Dynactin subunit 5 is part of dynactin, the complex that assists the motor protein dynein. The target is a metazoan version, or possibly one domain of it, with this sequence: MELREINYNKGDYVETASGNKVCRQTVLCGSQNIILQGKVIVQSEAIIRGDLANVRTGRYCIISKEAVIRPPYKKFSKGVAFFPLVMGDHVFVGEGSLVSAGVVGSYVYIGKNCVIGRRCILKDCCVIEDNTVLAPETVVPPFTRYGGSPGMNIGDLPECQADLMVDYTRSYYQHFQPTKII

The site combines short strands, rich in aliphatic side chains, with more polar loops. The binder is a nanobody, which starts from this sequence: EVQLLESGGGEVQPGGSLRLSCAASGFTLSSYPMSWYRQAPGKQREWVSTISVLGYTEYAESVKGRFTISRDNAKNTLYLQMSSLRAEDTAVYYCARGKPDAIGSNKEEGMDVWGQGTLVTVKP

Numbering runs sequentially along each chain and follows no antibody scheme. Every structure and every effect on binding described here comes from computation, not from experiment.

At the outset, the binder's CDR1 lies against target residues E15 to A17, its CDR2 rests L54 on target V14, V22 and L28, and its CDR3 reaches target A17, S18 and the stretch from S31 to Q37. Each trial modifies the parent sequence, meaning the best design so far, and is compared with it.

## Trial 1: V53A and Y56F

The predicted interaction between the target and the V53A/Y56F variant suffers severely. In the parent's CDR2, V53 sits against target V14 and T16, while Y56 hydrogen-bonds to the backbone of target T26. The variant cannot be placed reliably on the target. Losing nonpolar bulk at one position or a hydroxyl at the other could be responsible, and both substitutions are discarded.

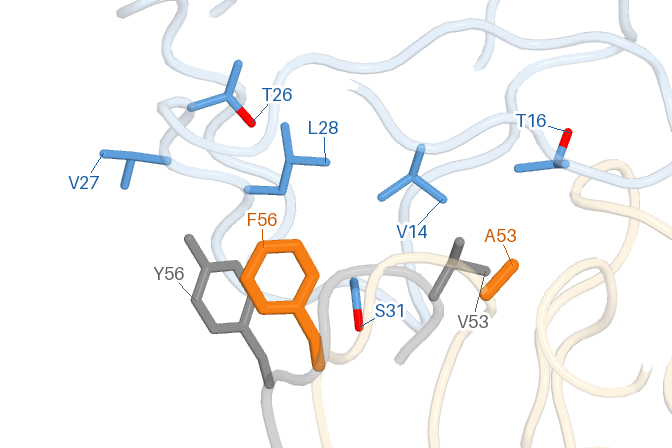
V53A and Y56F beside target V14, T16, T26 and L28, with old side chains in gray, new ones in orange and target residues in blue. Dashes in these pictures mark polar contacts in a single prediction; only those that persist from model to model count as bonds in the text.

## Trial 2: S30G

For binding to the target, S30G is predicted to be about neutral. This CDR1 position only grazes target V14, whether as serine or glycine, so the side chain apparently contributes little. The parent sequence keeps S30.

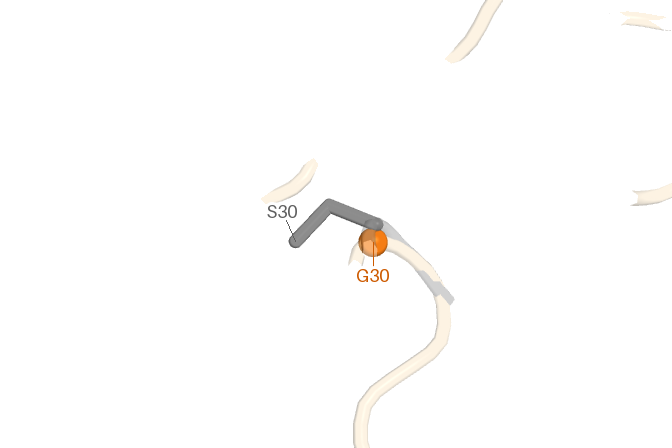
S30G, with no target residue near enough to be drawn.

## Trial 3: E58L and D101G

With E58L and D101G together, modelled binding holds roughly steady. In CDR2, E58 hardly reaches target S31 and Q32, whereas leucine settles against Q32. In CDR3, glycine preserves the main-chain hydrogen bond from position 101 to target L36 but gives up contact with target Q37, and binder P100 loses its packing against target A17. Gains and losses may cancel, or each may be small. Neither substitution is kept.

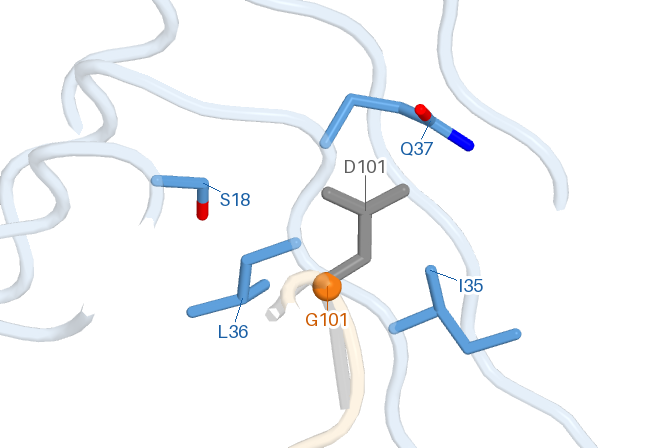
D101G beside target S18, I35, L36 and Q37.

## Trial 4: E58D and N106I

Computed affinity following E58D and N106I turns out essentially unchanged. The shorter acid at binder position 58 has no steady contact with the target, but the glutamate has little to lose. In CDR3, isoleucine lies against target Q32 as asparagine does, which suggests that this contact needs no amide on the binder. The parent sequence stands.

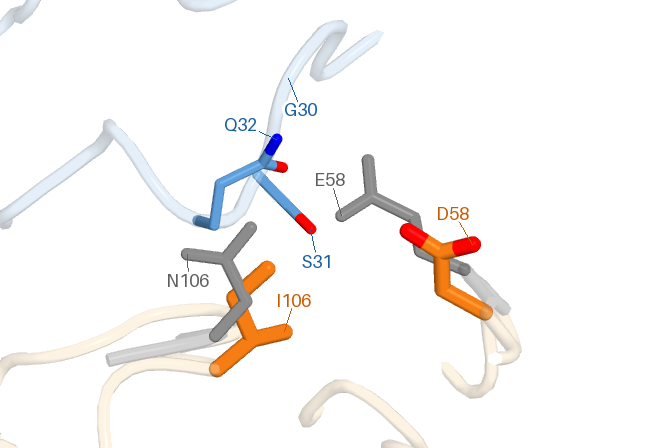
E58D and N106I with target G30, S31 and Q32.

## Trial 5: S31A

The modelled interaction between the target and the S31A variant is largely unaffected. Binder S31, in CDR1, hydrogen-bonds through its hydroxyl to the backbone of target E15. Alanine forfeits that bond but retains both the packing against target T16 and A17 and the main-chain bond to A17. The hydroxyl therefore seems dispensable, although with nothing gained the serine stays.

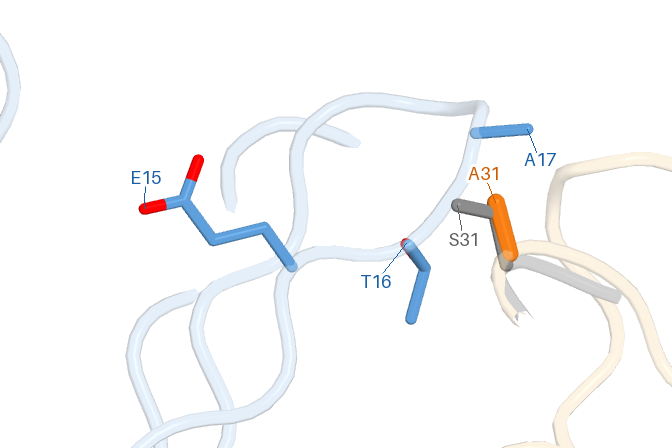
Binder substitution S31A beside target E15, T16 and A17.

## Trial 6: S31M and G104F

For predicted binding, the combination of S31M and G104F is strongly detrimental. Both parent residues are small and bond main chain to main chain, binder S31 with target A17 and binder G104, in CDR3, with target S31. The variant yields no dependable bound arrangement and is dropped. Such close backbone approaches plausibly leave little room for bulk, but the damage cannot be assigned to either substitution alone.

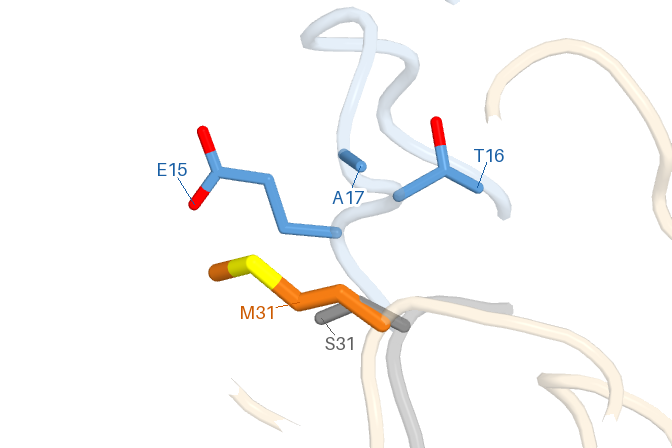
Binder substitution S31M with target E15, T16 and A17.

## Trial 7: D101E

With D101E, predicted binding improves. Like aspartate, glutamate at this CDR3 position lies against target Q37 and makes a main-chain hydrogen bond with target L36, but it also reaches target I35. Since the charge is the same, the likely benefit is the extra methylene, which can extend the side chain over a nonpolar strand residue. Neither aspartate nor the glycine of trial 3 makes that contact. E101 enters the parent sequence.

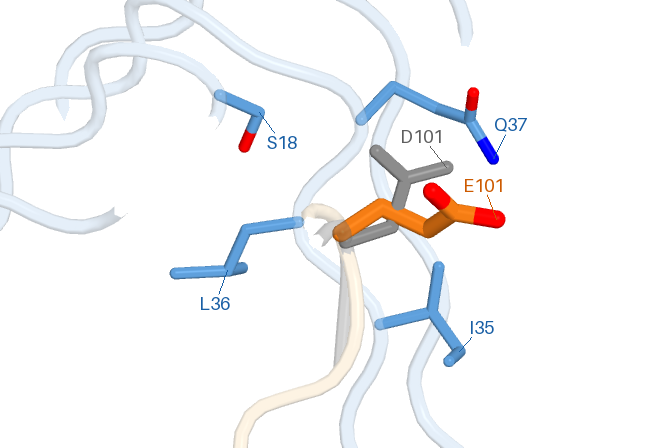
D101E alongside target S18, I35, L36 and Q37.

## Trial 8: G104S and N106H

Expected affinity following G104S and N106H turns out higher. Binder N106 only brushes target Q32 in the current parent, and histidine makes fuller contact with it. Serine at 104 rests against target S31 and Q32, but the glycine's main-chain bond to target S31 disappears, as does the one between binder I103 and target I34. The added packing may outweigh those losses, though the share of each substitution is unresolved. Both are carried forward.

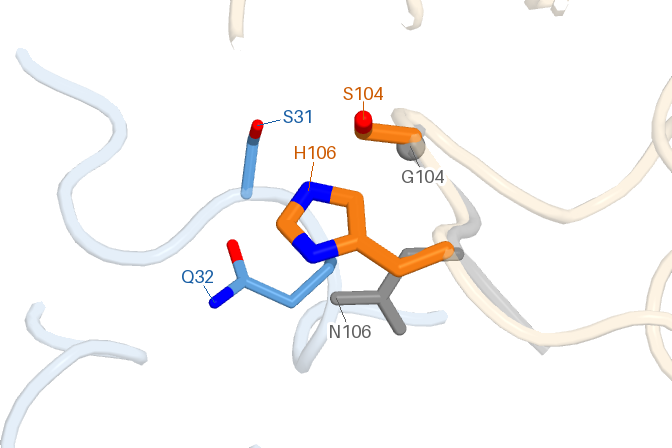
G104S and N106H beside target S31 and Q32.

## Trial 9: E58R and I103N

The computed interaction between the target and the E58R/I103N variant suffers. In the parent's CDR3, I103 nestles against target S31, I34 and L36. The variant docks differently, with N103 touching target V68 and hydrogen-bonding to target R70. Binder position 58 remains marginal, now skimming target V27 and C29 instead of Q32. A polar amide is probably a poor match for the aliphatic patch that isoleucine covers, although the arginine may also contribute to the shift. Both substitutions are set aside.

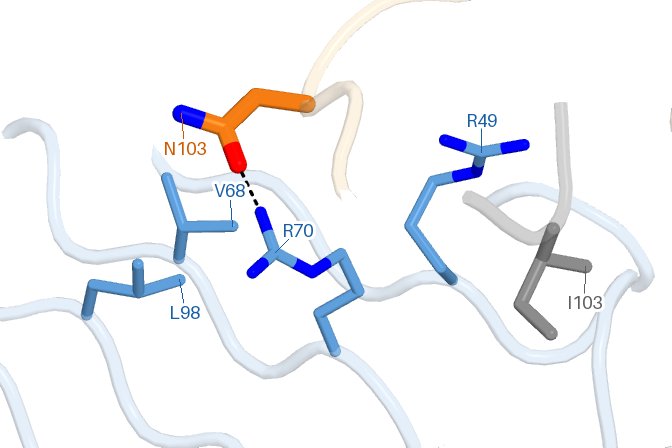
I103N, with the old binder superimposed on the new pose, near target R49, V68, R70 and L98.

## Trial 10: Y56Q and S104G

For binding to the target, Y56Q together with S104G is predicted to be beneficial. Binder Y56 by now makes only glancing contact with target T26, whereas glutamine hydrogen-bonds to the backbone of target L28. The return to glycine trades the serine's packing for the main-chain bonds from binder 104 to target S31 and from binder I103 to target I34.

Either change could account for the gain, and both join the parent sequence. The result also hints, without proving it, that H106 is the useful half of trial 8.

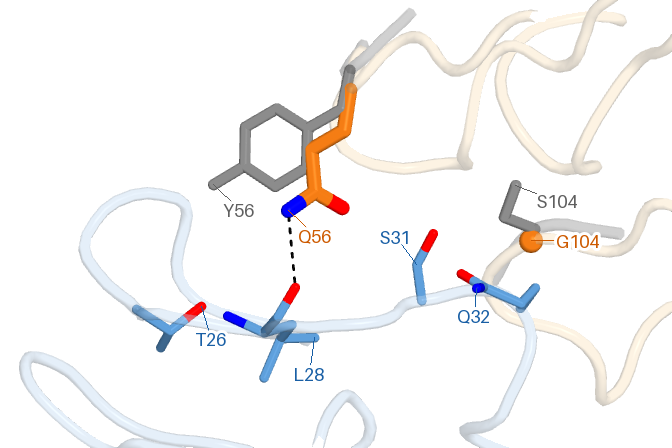
Y56Q and S104G with target T26, L28, S31 and Q32.

## Trial 11: I103M

With I103M, computed binding holds at about the same level. Methionine reproduces the isoleucine's contacts with target S31, I34 and L36, keeps the main-chain bond to I34 and additionally reaches target L28. The patch seems to accept either hydrophobic shape, with the extra contact perhaps offset by the cost of ordering a more flexible chain. I103 is retained.

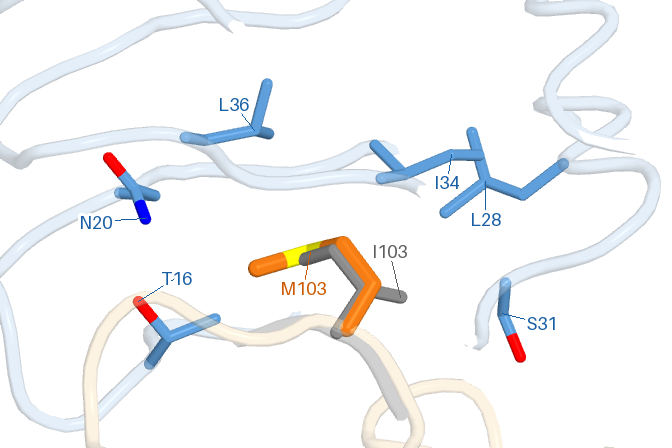
I103M among target residues including L28, S31, I34 and L36.

## Trial 12: G104L

Predicted affinity following G104L turns out far lower. Leucine lies against target S31 and Q32, and binder Q56 gains a hydrogen bond to target S31, but the main-chain bond from position 104 to that residue is lost. Serine also lacks this bond in the improved variant of trial 8, so its loss is unlikely to be the whole explanation. The larger side chain may be hard to accommodate where the loop runs close to the target. Glycine stays.

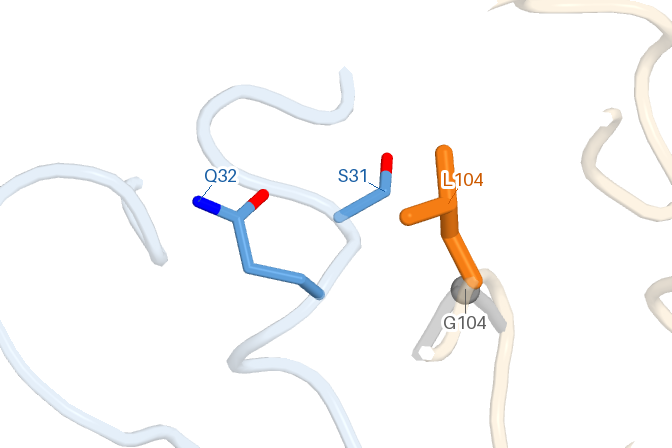
G104L beside target S31 and Q32.

## Trial 13: G104K

The interaction between the target and the G104K variant is expected to suffer greatly. Lysine likewise contacts target S31 and Q32 at the expense of the glycine's main-chain bond, and the bond between binder I103 and target I34 goes too. That a charged and a nonpolar residue both fare so poorly points to size as the problem, consistent with the phenylalanine variant of trial 6. The parent sequence is unchanged.

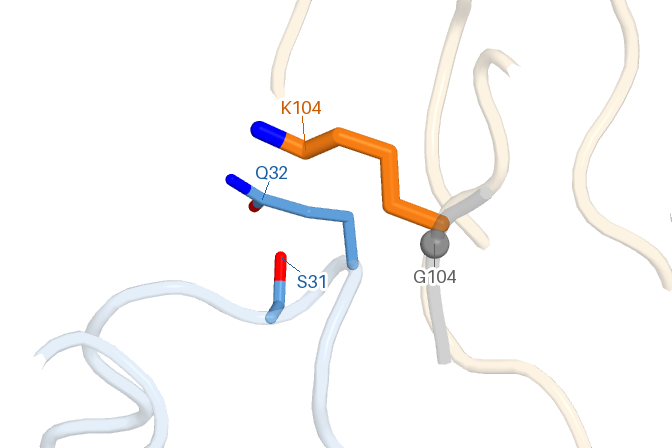
G104K beside target S31 and Q32.

## Trial 14: S52D

For modelled binding to the target, S52D is beneficial. Binder S52, in CDR2, scarcely reaches target S31, while aspartate both presses against it and forms a hydrogen bond with it. A carboxylate extends farther than a serine hydroxyl and is a strong acceptor, which probably suits this polar loop residue. D52 is adopted, so that target S31 is now hydrogen-bonded by both CDR2 and CDR3.

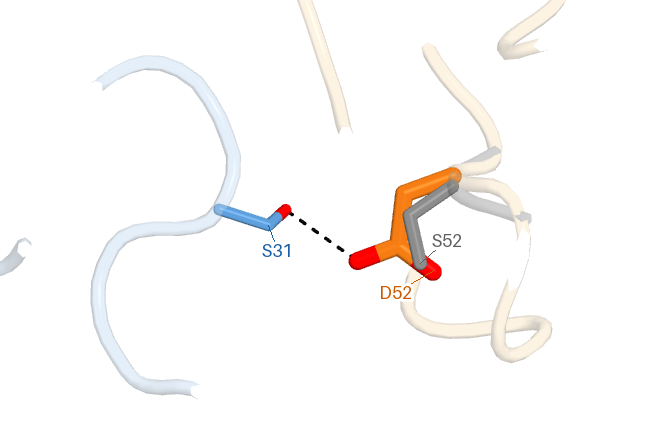
S52D next to target S31.

## Trial 15: Q56F

With Q56F, predicted binding worsens. The glutamine's hydrogen bond to the backbone of target L28 is lost, and phenylalanine finds no lasting contact in its place. Position 56 appears to need a polar group that can meet exposed target backbone, a reading that also fits Y56F in trial 1. Q56 remains.

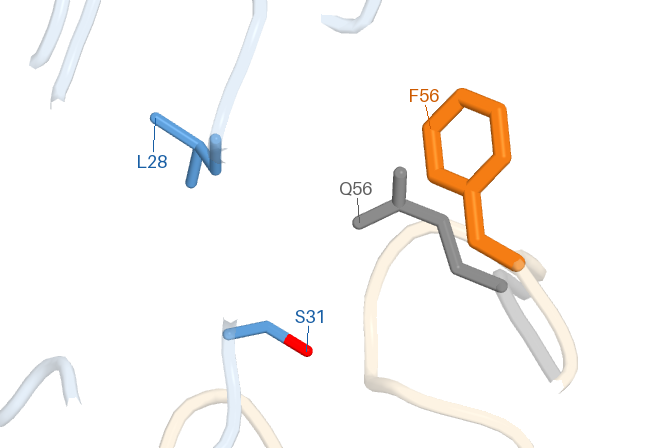
Q56F with target L28 and S31.

## The resulting design and the target's preferences

The best design is that of trial 14, which carries S52D, Y56Q, D101E and N106H, with position 104 back at its original glycine. Its interface is modelled with confidence, and it is predicted to bind far better than the starting nanobody.

Its sequence is: EVQLLESGGGEVQPGGSLRLSCAASGFTLSSYPMSWYRQAPGKQREWVSTIDVLGQTEYAESVKGRFTISRDNAKNTLYLQMSSLRAEDTAVYYCARGKPEAIGSHKEEGMDVWGQGTLVTVKP

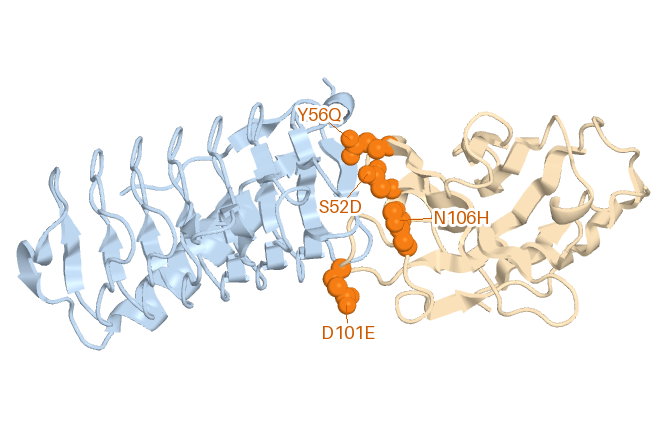
The whole final complex, with the target in pale blue, the binder in pale orange and the side chains that differ from the start as orange spheres.

The predictions favor a binder that covers the target's aliphatic strand residues with nonpolar surface. Binder L54, never varied here, lies on target V14, V22 and L28, with V53 against target T16. Isoleucine or methionine at 103 covers target I34 and L36, and glutamate at 101 has the length to reach target I35. At the polar features of the site, they favor aspartate at 52 for target S31 and glutamine at 56 for the backbone of target L28. Histidine at 106 lies against target Q32, although its contribution is never isolated.

Main-chain hydrogen bonds join binder S31 to target A17, and binder E101, I103 and G104 to target L36, I34 and S31, respectively. Binder Y32 and P100, both untested, complete the contact around target A17 and S18. The models prefer a small residue at 104, with glycine preserving the backbone pairing, and accept serine or alanine at binder position 31, while positions 30 and 58 appear peripheral. They argue most clearly against bulk at 104 and against phenylalanine at 56. On the weaker evidence of paired substitutions, they also caution against a polar residue at 103, a smaller one at 53 and a large one at 31.